# Fitting a nanobody to a DUF5063 protein

The surface this nanobody covers lies on a DUF5063 domain-containing protein from Bradymonadales. It spans helices and neighboring loops, and it mixes aromatic, aliphatic, small polar and acidic side chains. Every structure and outcome here is a model's prediction, untested in the laboratory.

Target sequence: MHTGLMSTELFCYRARAFCNLIENTSHYGHKELQHLVSALALLYSEANRLILCDVDEVDDEQQPPSVKQTEREVIVNRITAALHQEYYRVVDPLNIYESPAPTMSQISDDLTDIWQELTIGLRLWDRVNAKDRRLAQWHWAFSFSSHWGLHAVNAITYMHHTLARMR

Starting nanobody: DVQLVESGGGLVQPGGSLRLSCAASGDNISNYLMGWYRQAPGKQRELVATILNANMITYADSVKGRFTISRDNAKNTVYLQMNSLRPEDTAVYYCNAKKYIGGGQYDKYWGQGTLVTVSS

Predicted starting complex, target first:
């Protein structure tokens, strides 16, 4: 079910909650990691409700504002300092015949990529006008399908297994 | 580097149908946001339809229920089925592709266009 603005407003709330956790957590014990996985799962659920709104950018040469590399590096470094195990294995679950070895992924990259795409949209949304909010919605929907959606699923997998080992 | 080639335009009577094709080369377009735009004489180019995947399809209000966008990833091709055509649908129709490259950035590619004329 797609409810337009109401769904996007809830998505924005979830995106802000996730970004706040990423920006303000200095260590991940069991409680903190459980909060992060819950925030990411709720965000992922709302992302599936996003609709791709019409944003005509042919005569508008504006793209969503970028996040500077230096800003991204602050986030990567915070996550890396706050987590013990950086790397984990990922497989393509639909390629059961051809992939004998798993691919290595980095949790800091996954969470930072998610944070970046969310933050781009939040900066547009917080300008509080219809054009920028449609662009935020468009950006979140497009980047979810094309980029951060897979990072979210992989990060949830990592956090689920990590929590199971924190006895 | 992506090239887009449209085909299927022509002269058709009101109430008729046409199917436009957009063949892509140079890259696999399965992850691209594909779209059809149109530009009538003296008017600005306007969005007709976009497709990212089966669950993310957008139509302009003026074409809803009459036009259908689809894709065939095996042929690297996007289609626009246009039914119940009206004189106001007369325009040059352009295929557009957007490749997301991350961090709010994307590349855009345009075809050369194919003319659709709806006239008695």
């Amino acid at each position: 079910m797609h409810t337009g603005l109401m769904s996007t407003e809830l998505f924005c709330y979830r995106a802000r909650a996730f970004c706040n956790l990423i920006e303000n957590t200095s260590h991940y014990g069991h409680k903190e990691l459980q909060h992060l996985v819950s925030a990411l799962a709720l965000l992922y659920s709302e992302a599936n409700r996003l609709i791709l709104c019409d944003v005509d950018e042919v005569d508008d040469e504006q793209q969503p504002p970028s996040v500077k590399q230096t800003e991204r590096e602050v986030i990567v470094n915070r996550i890396t300092a706050a987590l013990h195990q950086e790397y984990y294995r990922v497989v393509d679950p639909l390629n059961i015949y051809e992939s004998p070895a798993p691919t290595m992924s980095q949790i800091s990259d996954d969470l930072t990529d998610i944070w970046q795409e969310l933050t781009i949209g939040l900066r547009l949304w917080d300008r509080v006008n219809a054009k920028d909010r449609r662009l935020a919605q468009w950006h979140w929907a497009f980047s979810f399908s094309s980029h951060w959606g897979l990072h979210a699923v992989n990060a949830i997998t990592y956090m689920h297994h990590t929590l199971a080992r924190m006895r | 580097d992506v090239q887009l080639v449209e085909s299927g335009g022509g002269l058709v009577q009101p109430g008729g149908s046409l199917r436009l094709s957009c063949a892509a080369s140079g890259d696999n377009i399965s992850n691209y946001l594909m779209g059809w735009y149109r530009q009538a004489p003296g008017k600005q180019r306007e969005l007709v339809a976009t497709i990212l995947n089966a669950n993310m399809i957008t139509y302009a209000d003026s074409v809803k229920g009459r036009f259908t966008i689809s894709r065939d990833n095996a042929k690297n091709t996007v289609y626009l089925q246009m039914n119940s055509l009206r004189p106001e649908d007369t325009a040059v129709y352009y295929c557009n592709a957007k490749k997301y490259i991350g961090g709010g950035q994307y590349d855009k590619y345009w075809g050369q266009g194919t003319l659709v004329t709806v006239s008695s």

Residues are numbered sequentially along each chain, not by an antibody scheme. CDR1, CDR2 and CDR3 are the nanobody's variable loops. Each variant is built on and compared with the current lead, initially the starting nanobody.

## 1. Asn31Leu

What happens when Asn31Leu puts a hydrophobic side chain into CDR1?

Prediction: The variant is predicted to bind better and becomes the current lead. Asparagine only grazes target Ser146, whereas the leucine's backbone forms a hydrogen bond to it. The loop may settle differently, but a backbone bond alone does not explain why this side chain helps.

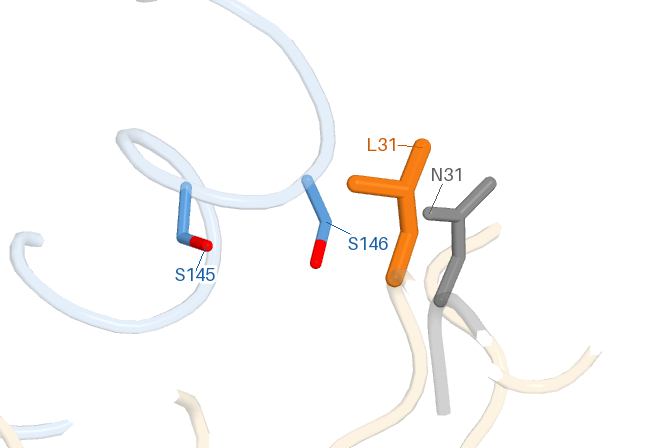
Asn31Leu beside target Ser145 and Ser146, with the old side chain gray, the new one orange and target residues blue. Throughout, dashed lines are the polar contacts of just the one model drawn; some don't hold up in repeat predictions, and the text doesn't count them.

## 2. Thr58His

How does Thr58His, in CDR2, fare?

Prediction: It ranks higher and is carried forward. Threonine rests against target Leu52 and Cys53 and hydrogen-bonds to Asp54. Histidine lies against all of these and bonds to the Asp54 backbone. Its broad, polar ring plausibly covers this target loop better, although binder Met56 loses contact with target Ala141 and binder Trp110 with target Glu57.

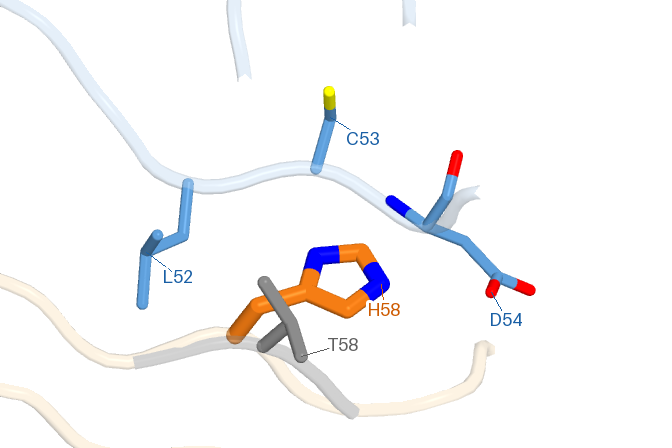
Thr58His with target Leu52, Cys53 and Asp54.

## 3. Tyr106Asp

What follows when Tyr106Asp swaps a CDR3 ring for a short acid?

Prediction: A large predicted loss, so tyrosine stays. Binder Tyr106 sits against target Gln63, Trp138 and Phe142, bonding to the Gln62 backbone and, through its own backbone, to Gln63. With aspartate, no reliable binding arrangement emerges. Replacing a broad ring with a charge beside aromatic residues is a likely cause.

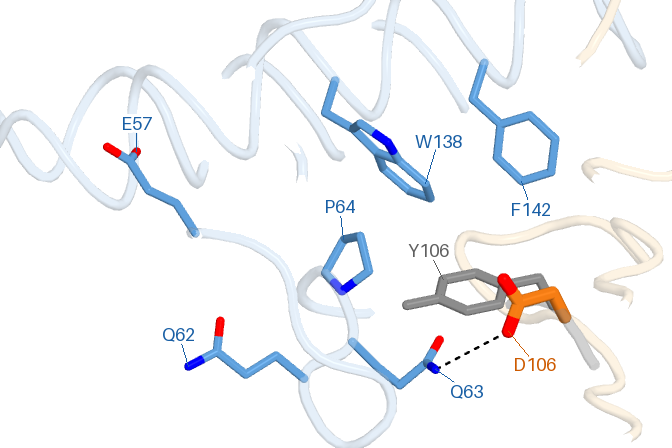
Tyr106Asp with target Gln62, Gln63, Trp138 and Phe142.

## 4. Tyr106Phe

What if Tyr106Phe removes just the hydroxyl?

Prediction: The calculation strongly disfavors it, and it is dropped. Phenylalanine keeps only the contact with target Phe142, and the hydrogen bonds to Gln62 and Gln63 disappear. The nanobody shifts, also losing contacts at target Leu52, Asp54 and Ser146. The hydroxyl may help position the ring, and with it the binder.

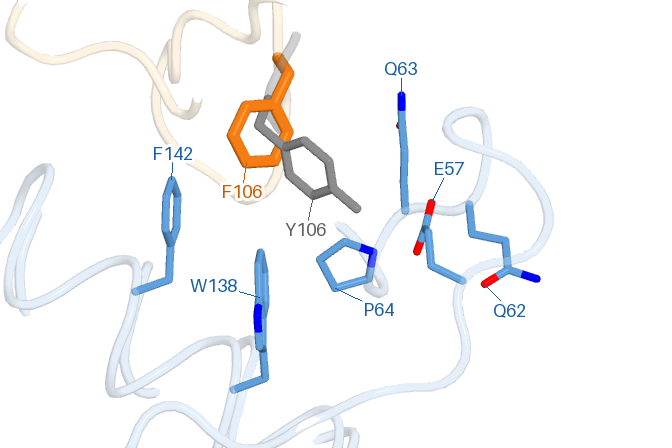
Tyr106Phe with target Gln62, Gln63, Trp138 and Phe142.

## 5. Gly102Leu

How does CDR3 respond to Gly102Leu?

Prediction: The ranking is essentially unchanged, and glycine stays. It skims target Glu117 and His147, while leucine rests against His147. There appears to be room here, but little reward for filling it.

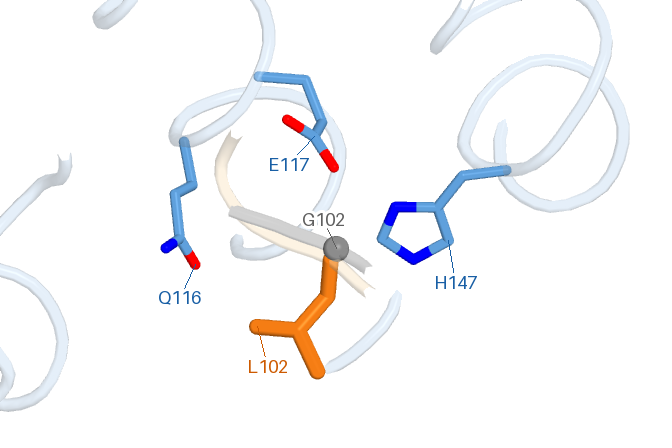
Gly102Leu near target Gln116, Glu117 and His147.

## 6. Gly104Asp

What does Gly104Asp do, farther along CDR3?

Prediction: It is predicted to impair binding severely and is discarded. Glycine lightly touches target Gln63, Pro64, Glu117, Ile120 and His139. The aspartate variant cannot be placed with confidence, so its contacts are unknown. A side chain may crowd this spot, and a negative one could also repel target Glu117.

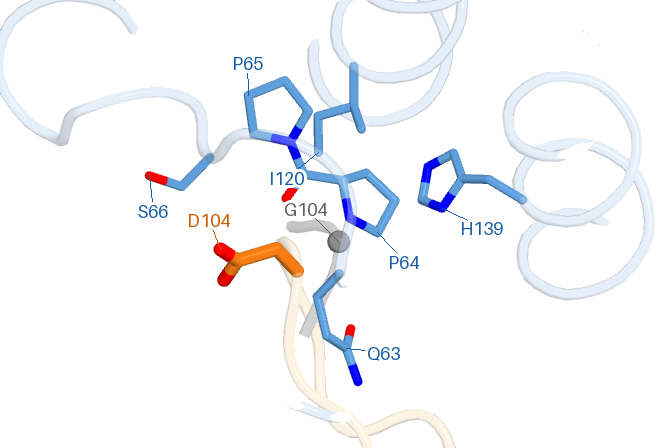
Gly104Asp among target Gln63, Pro64, Ile120 and His139.

## 7. Gly103Arg

What is the effect of adding a positive charge to CDR3 with Gly103Arg?

Prediction: The variant ranks lower, leaving the current lead in place. The glycine backbone hydrogen-bonds to target Glu117. Arginine gives up that bond, lies against target Gln116 and bonds to Gln69, with its charge close to target Arg72. The lost bond and the repulsion probably outweigh the new contacts.

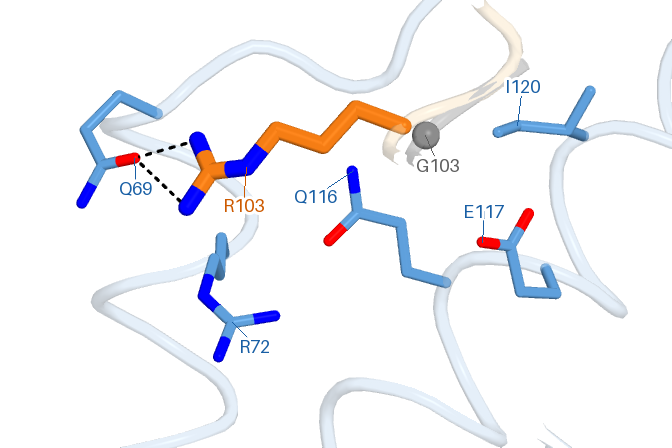
Gly103Arg with target Gln69, Arg72, Gln116 and Glu117.

## 8. Thr50Asn, Leu52Val and Asn53Tyr

How do Thr50Asn, Leu52Val and Asn53Tyr fare together in CDR2?

Prediction: The combination is predicted to bind worse and is set aside. Where their predecessors make only glancing contact, binder Asn50 meets target Leu52, and binder Tyr53 meets target Phe144 and Ser145. Shortening binder Leu52 to valine keeps target Leu52 and Ser145 within reach but loses Phe142. That hydrophobic contact may matter, though no single change can be blamed.

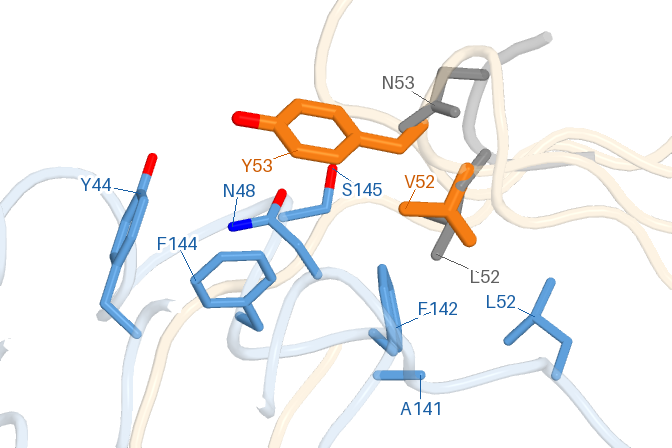
Leu52Val and Asn53Tyr with target Leu52, Phe142, Phe144 and Ser145.

## 9. Leu31Ser

What happens when Leu31Ser makes this CDR1 position small and polar?

Prediction: The variant ranks about level, and leucine is retained. Serine only brushes target Ser146, without the backbone hydrogen bond. That bond therefore seems dispensable, and the contacts leave leucine's earlier advantage over asparagine unexplained.

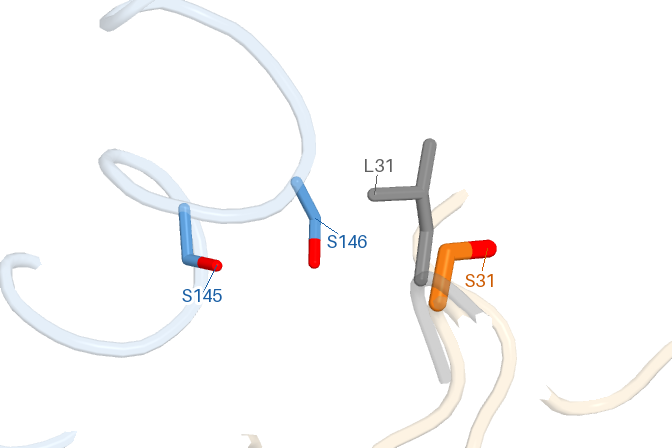
Leu31Ser beside target Ser145 and Ser146.

## 10. Gly103Leu

How does an uncharged side chain, introduced by Gly103Leu, fare in CDR3?

Prediction: It ranks far lower and is not kept. Leucine trades the backbone bond to target Glu117 for contact with Gln116. Binder Leu31 and Tyr100 also lose their contacts with target Ser146, and binder Tyr106 no longer rests against target Gln63. The added bulk seems to disturb the wider interface.

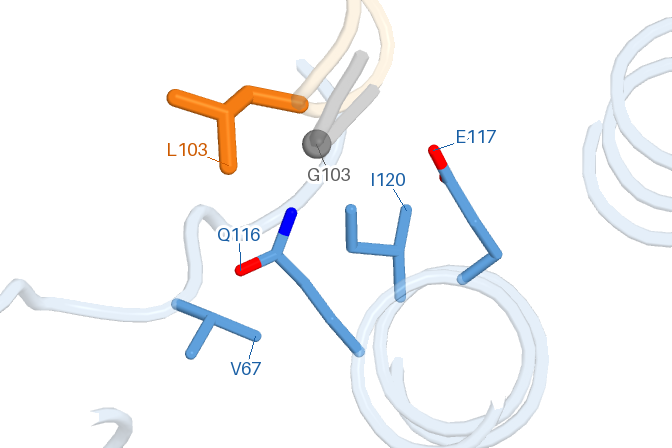
Gly103Leu with target Val67, Gln116, Glu117 and Ile120.

## 11. Ile51Leu

What comes of moving a side-chain branch in CDR2 with Ile51Leu?

Prediction: Computed binding is about the same, so isoleucine stays. It grazes target Leu52, and leucine makes no consistent contact with the target. Some contacts come and go elsewhere, but this position appears to contribute little directly.

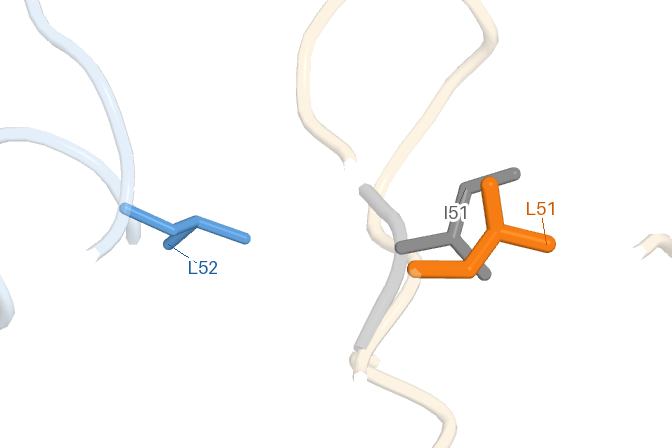
Ile51Leu near target Leu52.

## 12. Gly103Val

What about the compact, branched side chain of Gly103Val?

Prediction: It is disfavored by the calculation, and glycine remains. Valine touches target Gln116 but forfeits the backbone bond to Glu117, while binder Tyr106 loses its packing against target Gln63. Arginine, leucine and valine all lose the Glu117 bond, suggesting that it depends on glycine's small size or backbone freedom.

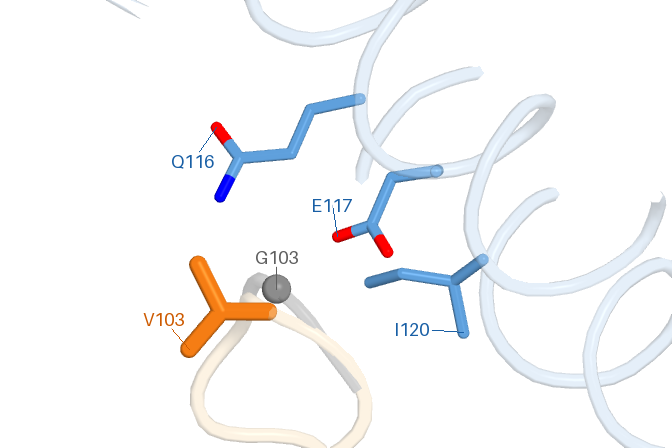
Gly103Val with target Gln116, Glu117 and Ile120.

## 13. Leu52Ile, Met56Phe and Ile101Leu

What results from combining Leu52Ile and Met56Phe in CDR2 with Ile101Leu in CDR3?

Prediction: A predicted gain, and all three changes enter the current lead. Binder Met56 contacts target Leu50, whereas Phe56 also reaches target Leu52, Ala141 and Phe144. Binder Ile52 keeps target Leu52 and Phe142 but releases Ser145. Neither residue at binder position 101 touches the target consistently. A ring spanning the hydrophobic patch between loop and helix is a plausible explanation, but no variant isolates it.

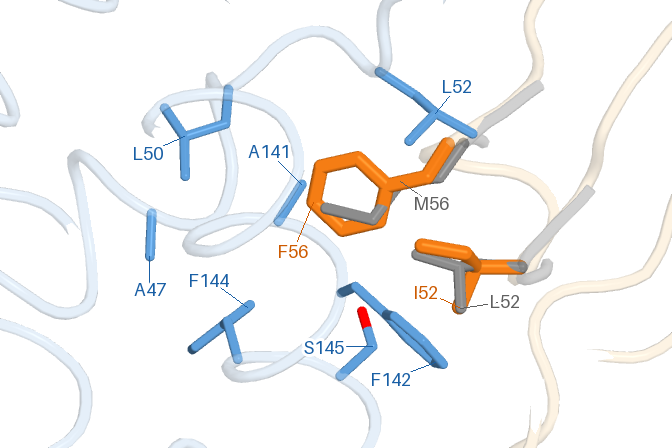
Met56Phe and Leu52Ile with target Leu50, Leu52, Ala141, Phe142 and Phe144.

## 14. Lys98Ile

What does removing a CDR3 charge with Lys98Ile do?

Prediction: The ranking hardly moves, and lysine stays. Both side chains lie against target Trp138 and Phe142, which suggests that lysine serves here through its hydrocarbon stem. Elsewhere, binder Arg45 gains a salt bridge to target Glu57, and binder Leu31 loses its bond to target Ser146.

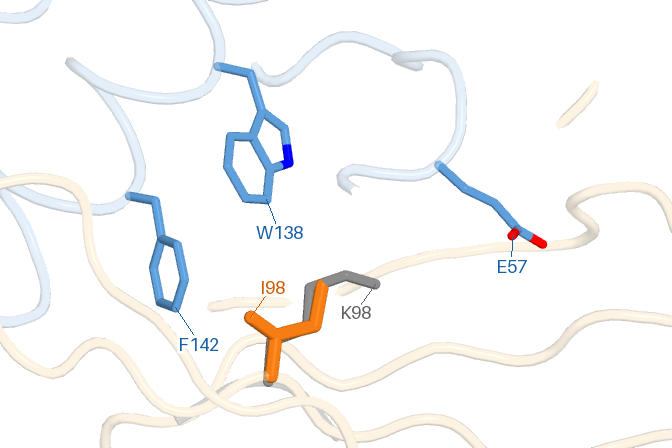
Lys98Ile with target Glu57, Trp138 and Phe142.

## 15. Leu31Val, Tyr100Ile and Gly103Ser

How does Leu31Val in CDR1 combine with Tyr100Ile and Gly103Ser in CDR3?

Prediction: The variant is predicted to bind much worse and is dropped. Binder Tyr100 hydrogen-bonds to target Glu117 and nestles among Glu117, His139, Phe142, Ser143, Ser146 and His147. Isoleucine retains only Phe142 and Ser143. Binder Val31 and Ser103 lose the backbone bonds to target Ser146 and Glu117, respectively. Losing the tyrosine's packing and the bonds to Glu117 is probably costly, but the individual effects cannot be separated.

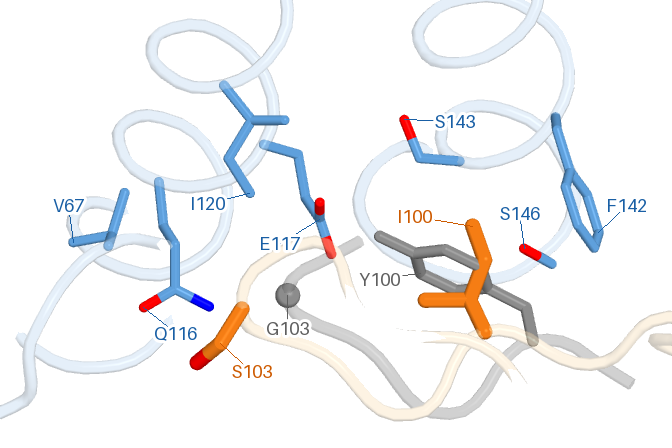
Tyr100Ile and Gly103Ser with target Gln116, Glu117, Phe142, Ser143 and Ser146.

## 16. Ile57Phe

What happens when Ile57Phe adds a ring to CDR2?

Prediction: The calculation shows no clear preference, so isoleucine is kept. Either residue only skims target Leu52, and the neighboring binder Phe56 loses its contact there. Position 57 seems poorly placed to use a larger side chain.

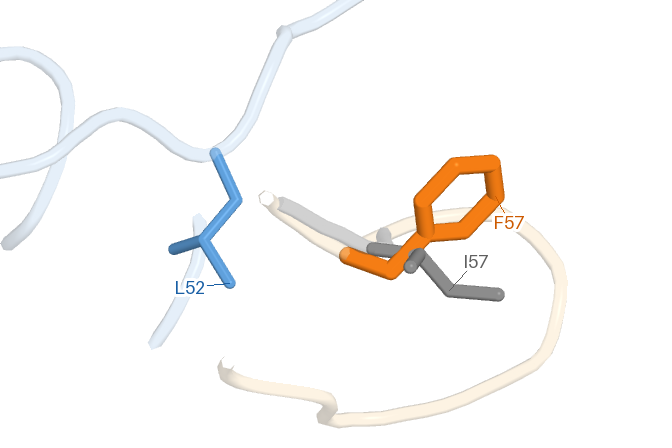
Ile57Phe near target Leu52.

## 17. Gly104Ser

How does a small polar side chain, introduced by Gly104Ser, fare in CDR3?

Prediction: It is predicted to impair binding, and glycine stays. In place of glycine's light contacts, serine bonds to the backbone of target Pro64 and Pro65 and presses against Pro64 and Ile120. Binder Tyr106, however, loses target Phe142. As may happen with aspartate, a side chain here could displace CDR3, costing more than the new bonds return.

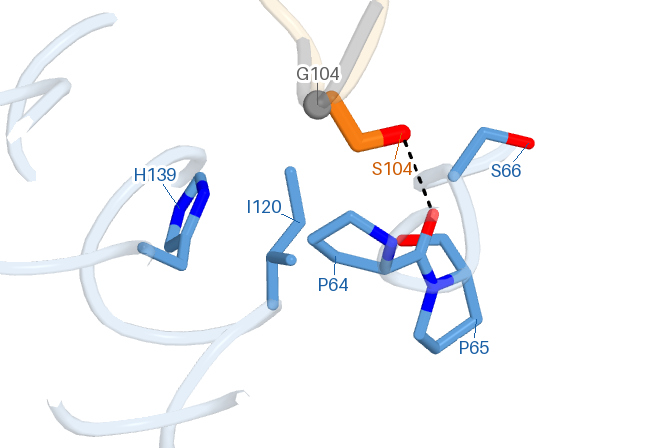
Gly104Ser with target Pro64, Pro65 and Ile120.

## The resulting design

Variant 13 is the best overall. It carries Asn31Leu, Leu52Ile, Met56Phe, Thr58His and Ile101Leu, ranks far higher than the starting nanobody, and has a confidently modelled interface.

Final sequence: DVQLVESGGGLVQPGGSLRLSCAASGDNISLYLMGWYRQAPGKQRELVATIINANFIHYADSVKGRFTISRDNAKNTVYLQMNSLRPEDTAVYYCNAKKYLGGGQYDKYWGQGTLVTVSS

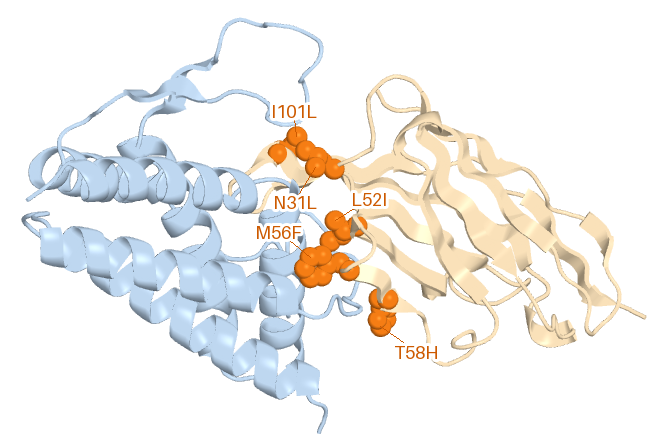
The whole final complex, with the target pale blue, the binder pale orange and side chains that differ from the start as orange spheres.

## What this target wants from a binder

The predictions favor nonpolar cover over target Trp138 and Phe142, supplied by binder Leu33, Lys98 and Tyr106, with Ile52 joining at Phe142. Binder position 98 accepts lysine or isoleucine. Position 106 strongly prefers tyrosine to phenylalanine or aspartate, although its earlier hydrogen bonds are absent from the final model, leaving the hydroxyl's role uncertain.

At target Glu117, the favored arrangement has hydrogen bonds from binder Tyr100 and the Gly103 backbone. The case for that tyrosine rests on its broad contacts and a combined variant.

In CDR2, the predictions favor histidine at 58 against target Leu52, Cys53 and Asp54. They also favor the set of changes that places binder Phe56 and Ile52 on the adjacent hydrophobic surface. Binder Leu47 meets target Asp54 and binder Lys108 forms a salt bridge with target Glu57, though neither is varied. Leucine and serine serve about equally at binder position 31, and the changes tried at 51, 57 and 102 make little difference.

The calculations argue against replacing binder Gly103, Gly104 or Tyr106, and against adding local contacts at the expense of those CDR3 already makes.